The target was a UPF0033 domain-containing protein from Betaproteobacteria.

Target sequence: MQKGKAAPHPRPNAVLDIRGVSCPGPIVEAKKLLDAMQPGEVLQLISNCPGAPADVNAWVRTKSLELAAMHESARGEYEFYIRKK

Starting nanobody (VHH), numbered sequentially like the target: DVQLQESGGGLVQAGGSLRLSCAASGSISSLQLIGWWRQAPGKEREFVARIFRGGDIRLADSVKGRFTISIDSAENTLALQMNRLKPEDTAVYYCFAFDLDKYWGQGTQVTVSS

The two are predicted to dock like this:
């Protein structure tokens, strides 16, 4: 059982730290920023809303996005690395 | 609300240089993204260059090696240095900022004659 080991992730071009905002706020704000980003760029989205993993997974299944990495950095804190295709 | 004002456009011969500036009403360093887009007649507005908060820079492939983007923190301005200009660089150049919403400047015309 591996404890504390962070998953590999691409280097982010932009960071959106939106802890303290309830779902679906983190997705709403991430969409706005990604719309202004270019293909190939990576957003690091940081959220602590309990539904974030399920919401992000459902959201990034489009052809335009890729969830390149995801991990729980602390209890209830999530980091998602979302690449714009 | 962020207000953006471009300057420095004009007419220049191919191979020449121009420097565009964009003044912002709020601190440029606090914006999530600031950059340049351009629109040629009859075409869609296209990405030229941008800086993310924290300093990450990207330029469009078509301008790499010729254009440089920078922030002058003391003057609170964004600059685009355009070298080795080509006729296909002819466009209205817009300053663009993102911070929760999108903000566009009025545009400045750049015309490159052959």
């Amino acid at each position: 059982m591996q404890k504390g080991k962070a998953a590999p992730h691409p280097r982010p071009n932009a960071v959106l730290d939106i802890r303290g905002v309830s779902c679906p706020g983190p997705i709403v704000e991430a969409k706005k920023l990604l719309d202004a980003m270019q293909p190939g760029e990576v957003l690091q989205l940081i959220s602590n809303c309990p539904g974030a993993p399920a919401d992000v997974n459902a959201w990034v299944r489009t052809k335009s996005l890729e969830l390149a990495a995801m991990h729980e950095s602390a209890r209830g804190e999530y980091e998602f690395y979302i690449r714009k295709k | 609300d962020v207000q953006l004002q471009e300057s420095g456009g004009g007419l220049v011969q191919a191979g020449g240089s121009l420097r565009l500036s964009c003044a912002a009403s709020g601190s440029i360093s606090s914006l999530q993204l600031i950059g340049w887009w351009r629109q040629a007649p009859g075409k869609e507005r296209e990405f030229v260059a941008r800086i993310f908060r924290g300093g990450d820079i990207r330029l469009a492939d078509s301008v790499k090696g010729r254009f440089t983007i920078s922030i002058d923190s003391a003057e609170n301005t964004l600059a685009l240095q355009m070298n080795r200009l080509k006729p296909e660089d002819t466009a209205v150049y817009y300053c663009f900022a993102f911070d929760l919403d999108k903000y566009w400047g009025q545009g400045t015309q750049v015309t490159v004659s052959s």

All structures and effects on binding are a prediction model's presumably sensible guesses, not measurements.

The first mutant, L100G in CDR3, was predicted to improve binding greatly and became the parent for further mutations. L100 had only grazed E29 and K32 on a target helix, and glycine did the same, so the contacts did not explain the gain. Losing the side chain may have let the loop settle more comfortably.

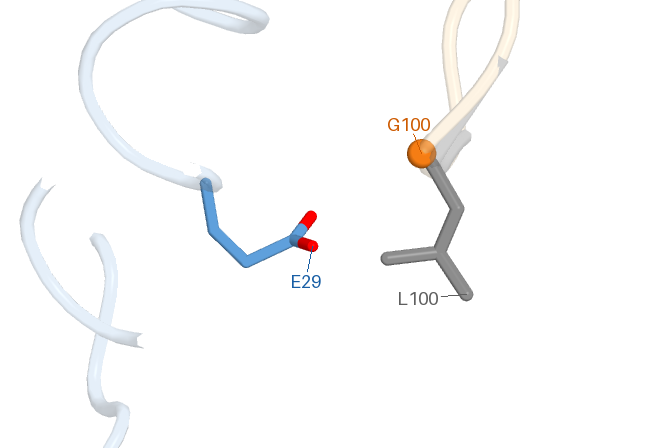
L100G near target E29, with the old side chain gray, the new residue orange and the target blue. Here and below, any dashes link polar atoms that lie close in one sampled model; the discussion ignores those that don't recur across predictions.

Together, D56S and R58H in CDR2 were predicted to impair binding severely. Serine kept the hydrogen bond and packing with target N13. R58 had lain against target Q38 and E41, hydrogen-bonded to the P39 backbone and formed a salt bridge with E41, whereas histidine only packed and hydrogen-bonded with E41. That loss seemed the likelier cause, and new contacts from binder W37 to target Q38 and binder R50 to the target A36 backbone did not compensate.

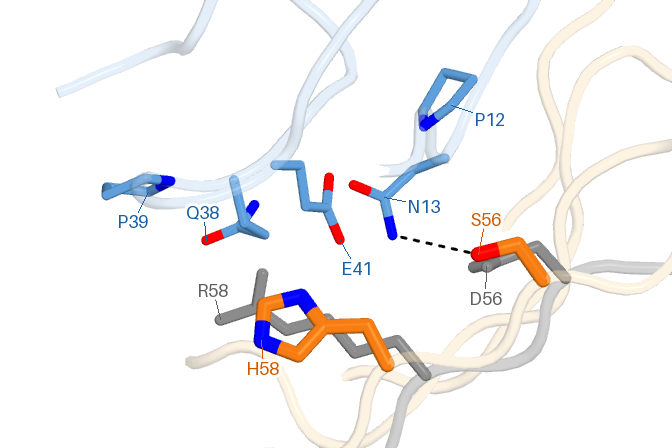
D56S and R58H with target P12, N13, Q38, P39 and E41.

Pairing R58Y with G100E was predicted to impair binding sharply. The nanobody could not be placed reliably, leaving its new contacts unknown. Tyrosine lacks the charge for a salt bridge with target E41, and glutamate may have been repelled by target E29; either could have been responsible.

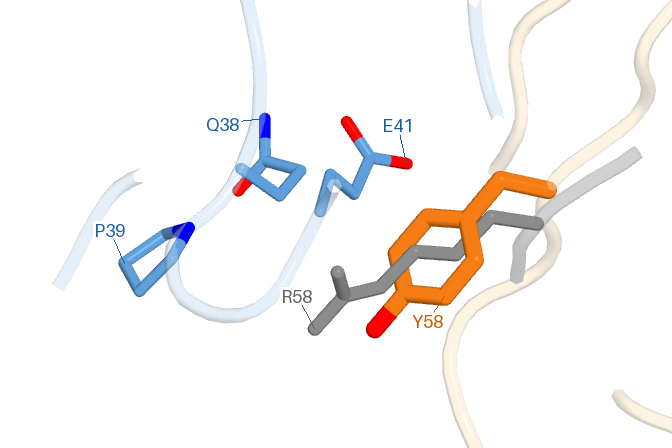
R58Y with target Q38, P39 and E41.

The CDR2 mutant carrying R50Y and F52T was predicted to bind far more weakly. In the parent, R50 formed a salt bridge with target E41, while F52 rested against target N13, A14, M37 and E41. The mutant had no dependable placement, and the effects of losing the charge and the ring could not be separated.

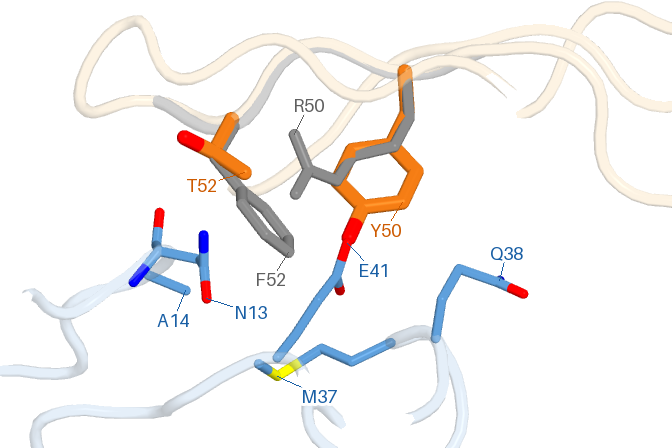
R50Y and F52T laid onto the parent's pose, with target N13, A14, M37, Q38 and E41.

Q32V in CDR1, combined with F98E in CDR3, was predicted to impair binding greatly. Q32 had only brushed target L16 and L33, but F98 had covered K32, L33 and A36 on the target helix. The mutant's position was uncertain, though a carboxylate would plausibly suit that largely nonpolar patch poorly.

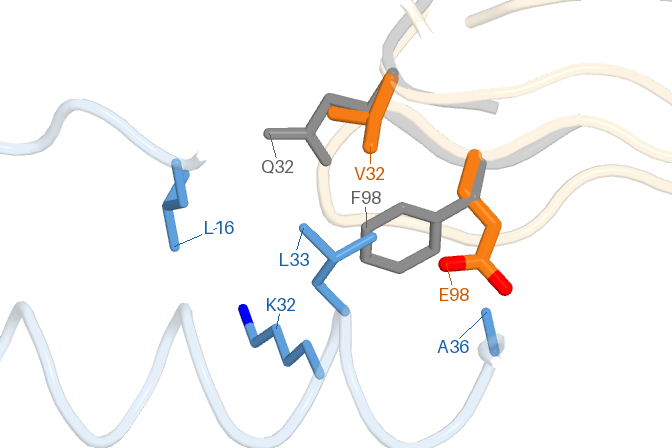
Q32V and F98E laid onto the parent's pose, with target L16, K32, L33 and A36.

G100R was predicted to leave binding about unchanged, and the parent kept its glycine. Light contact with target E29 and K32 gave way to a hydrogen bond from the arginine's backbone to K32. The position apparently had room for a long side chain but gained nothing from this one.

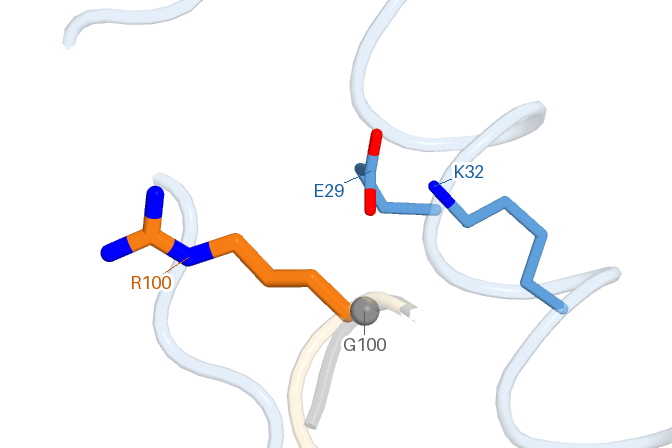
G100R with target E29 and K32.

Combining F52R with G100R was predicted to impair binding heavily, and no reliable complex emerged. Since G100R alone had been neutral, suspicion fell on F52R, which removed the ring lying against target N13, A14, M37 and E41.

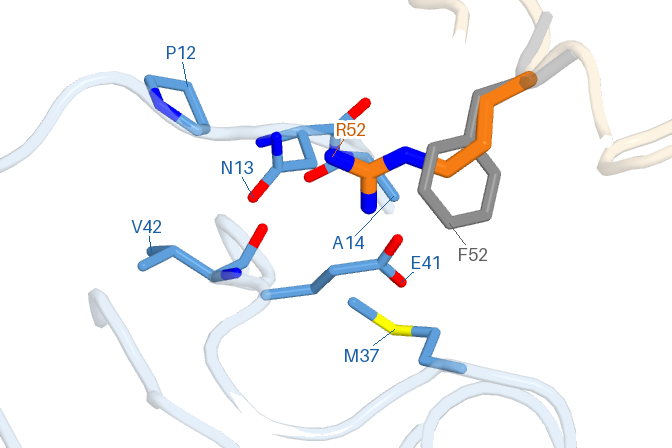
F52R laid onto the parent's pose, with target P12, N13, A14, M37, E41 and V42.

On its own, R50Y was predicted to impair binding severely, so it needed no help from F52T to do harm. The mutant's contacts could not be determined. A neutral ring cannot replace the salt bridge to target E41, which suggested that this charge pair anchored the interface.

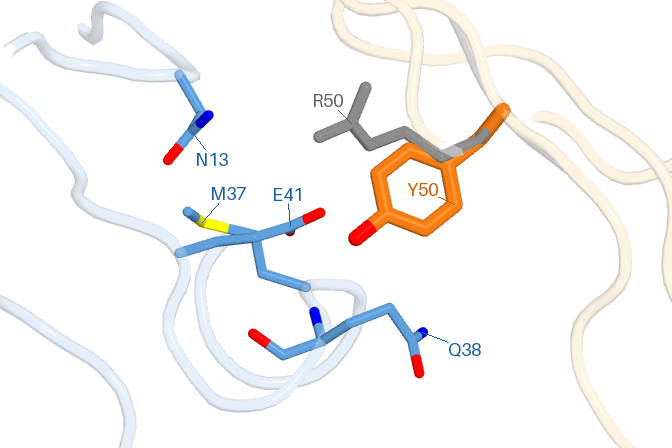
R50Y laid onto the parent's pose, with target N13, M37, Q38 and E41.

F98L was predicted to impair binding. Where phenylalanine had spanned target K32, L33 and A36, leucine reached only L33. Hydrophobicity alone seemed insufficient here, probably because it took a broad ring to cover neighboring turns of the helix.

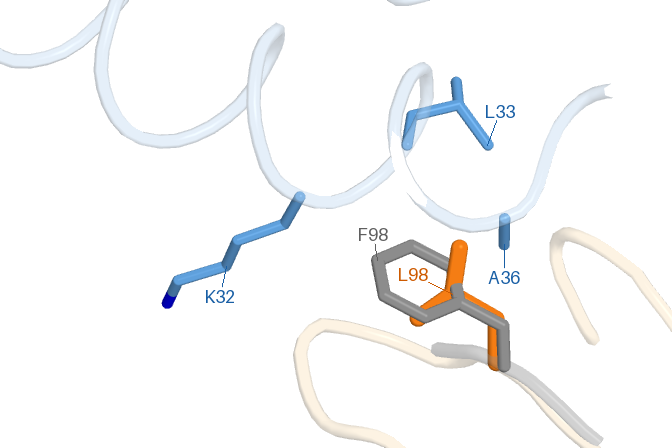
F98L with target K32, L33 and A36.

For F52D, the prediction was a large impairment of binding. The parent's packing against target N13, A14, M37 and E41 gave way to an uncertain arrangement. Aspartate offers little nonpolar surface to A14 and M37, and its charge may have repelled E41.

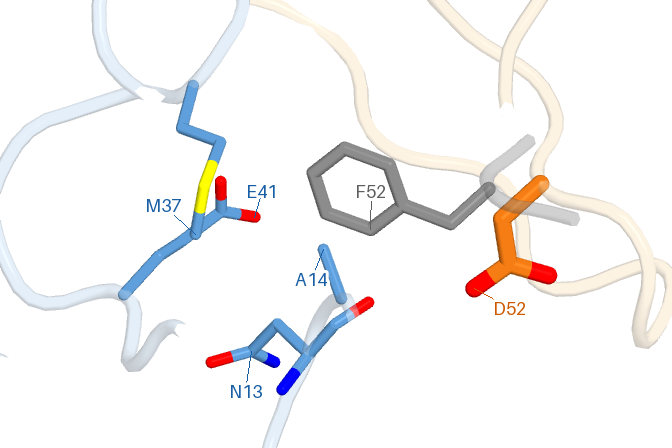
F52D with target N13, A14, M37 and E41.

L33M in CDR1 and D99L in CDR3 were together predicted to improve binding, and both joined L100G in the parent. Methionine sat against target A36 as leucine had, and position 99 made no lasting target contact before or after. The contacts therefore neither explained the gain nor showed which mutation supplied it.

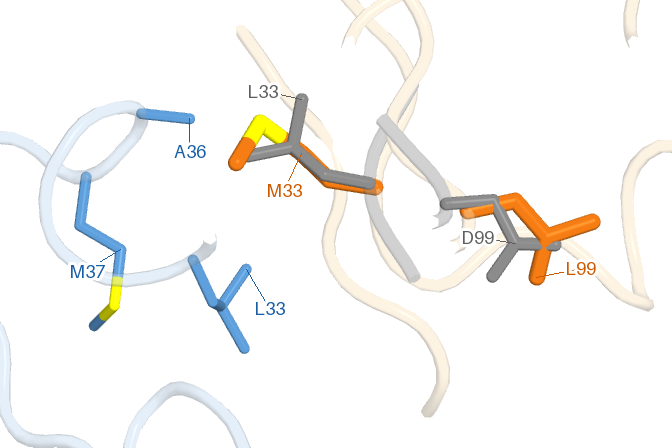
Binder L33M and D99L with target L33, A36 and M37.

R58I was predicted to impair binding strongly. Isoleucine still touched target E41 but lost the salt bridge, the packing against Q38 and the hydrogen bond to the P39 backbone. Binder F52 also lost contact with target E41, while binder D56 now lay close to that like charge. Arginine probably provided both reach and charge balance.

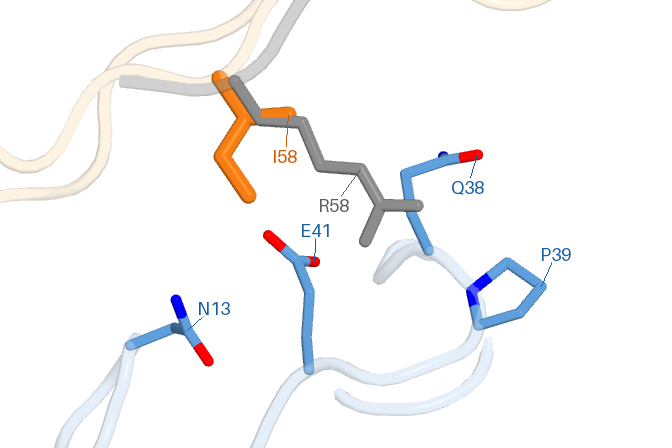
R58I with target N13, Q38, P39 and E41.

With D56H, predicted binding was greatly impaired. Aspartate had packed against and hydrogen-bonded to N13 in a target loop, whereas the mutant could not be positioned with confidence. The bulkier ring may have fitted poorly there, or the lost charge may have mattered.

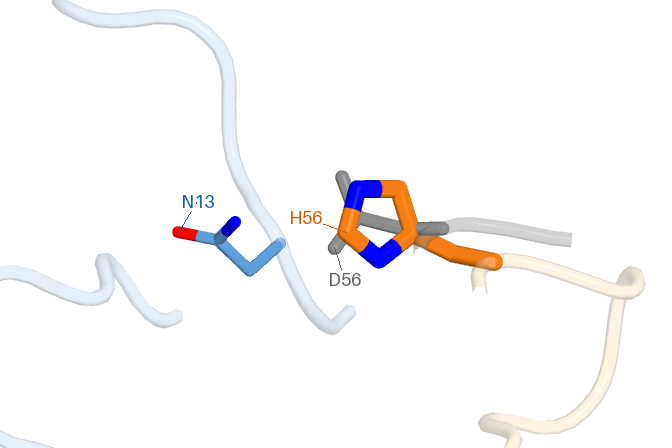
D56H with target N13.

Q32I was predicted to improve binding and was carried into the parent. Glutamine had merely skimmed target L16 and L33, but isoleucine packed against L33, plausibly a better match for that nonpolar side chain. CDR3 also gained contacts: F98 with target E29, D101 with target K32, and a hydrogen bond from the G100 backbone to target E29.

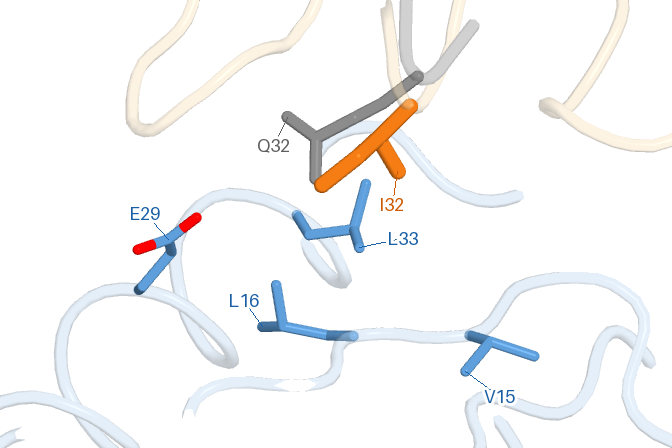
Q32I with target V15, L16, E29 and L33.

The double mutant M33W and R58Q was predicted to bind far less well, and its placement was unreliable. Tryptophan may have been too large for the space methionine filled against target A36, while glutamine could not retain the salt bridge to target E41. Neither mutation was tested alone.

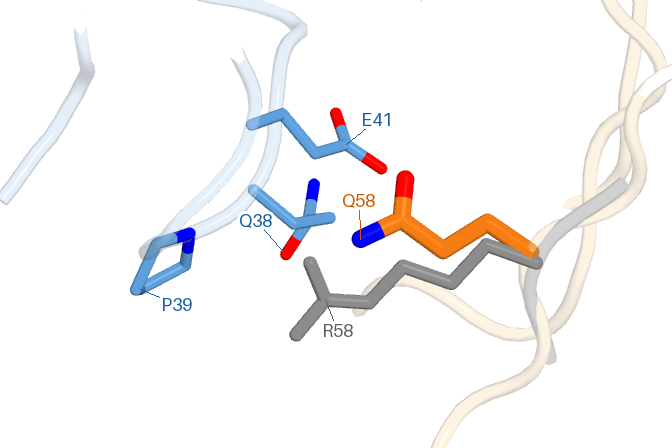
R58Q laid onto the parent's pose, with target Q38, P39 and E41.

K102D in CDR3 was predicted to impair binding sharply. Lysine had packed against target K32 and formed a salt bridge with target D35; aspartate made no persistent contact, presumably repelled by D35. The CDR3 contacts gained with Q32I also disappeared, and the binder's G100 backbone hydrogen-bonded to target K32 instead of E29. K102 thus seemed to help hold the loop in place.

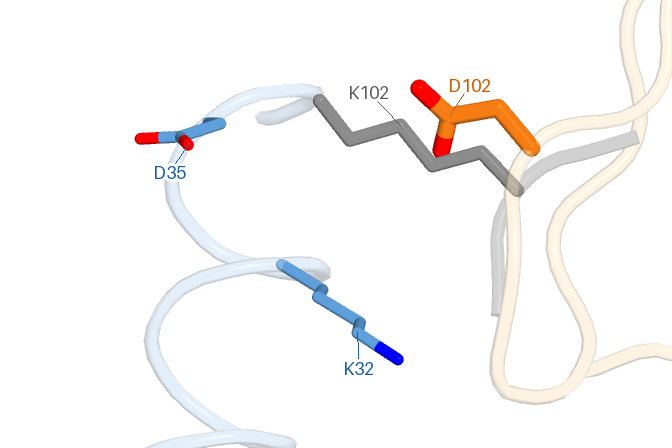
K102D with target K32 and D35.

F52R alone was predicted to impair binding greatly, supporting the earlier suspicion. No trustworthy geometry replaced the ring's packing against target N13, A14, M37 and E41. Although arginine could in principle pair with E41, both charges had now fared badly here, suggesting that nonpolar packing mattered more.

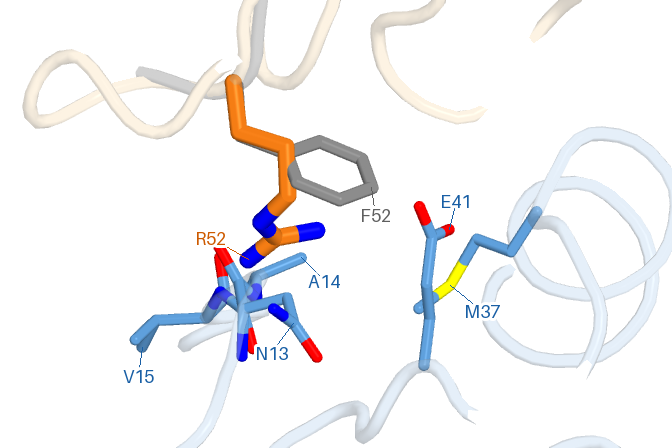
F52R laid onto the parent's pose, with target N13, A14, V15, M37 and E41.

The best design carried Q32I, L33M, D99L and L100G. It had a confidently modelled interface and was predicted to bind far better than the starting nanobody.

Final sequence: DVQLQESGGGLVQAGGSLRLSCAASGSISSLIMIGWWRQAPGKEREFVARIFRGGDIRLADSVKGRFTISIDSAENTLALQMNRLKPEDTAVYYCFAFLGDKYWGQGTQVTVSS

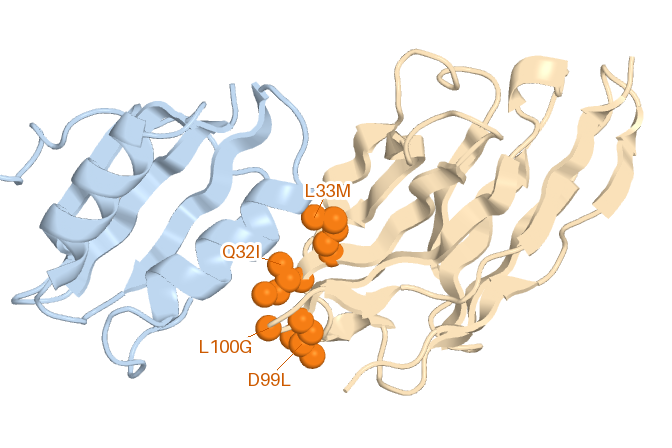
The final complex, with the target pale blue, the binder pale orange and the side chains that differ from the start as orange spheres.

Overall, the predictions favored a binder that held two parts of this target. Around target E41, they favored arginines at binder positions 50 and 58 for salt bridges, a nonpolar ring at 52 against target A14 and M37, and aspartate at 56 beside target N13. Framework F47 added packing against target Q38 but was never varied.

Along the target helix, they favored a broad aromatic side chain at binder position 98, isoleucine at 32 against target L33, and lysine at 102 opposite target D35. Glycine or arginine served better than leucine at 100, and binder M33 and L99 were supported only as a pair. Binder F96 against target A36 and the salt bridge from binder D101 to target K32 completed the interface, though neither was tested. The changes to avoid were replacing R50 or R58, putting a charge at 52 or histidine at 56, shrinking F98, and reversing the charge at 102.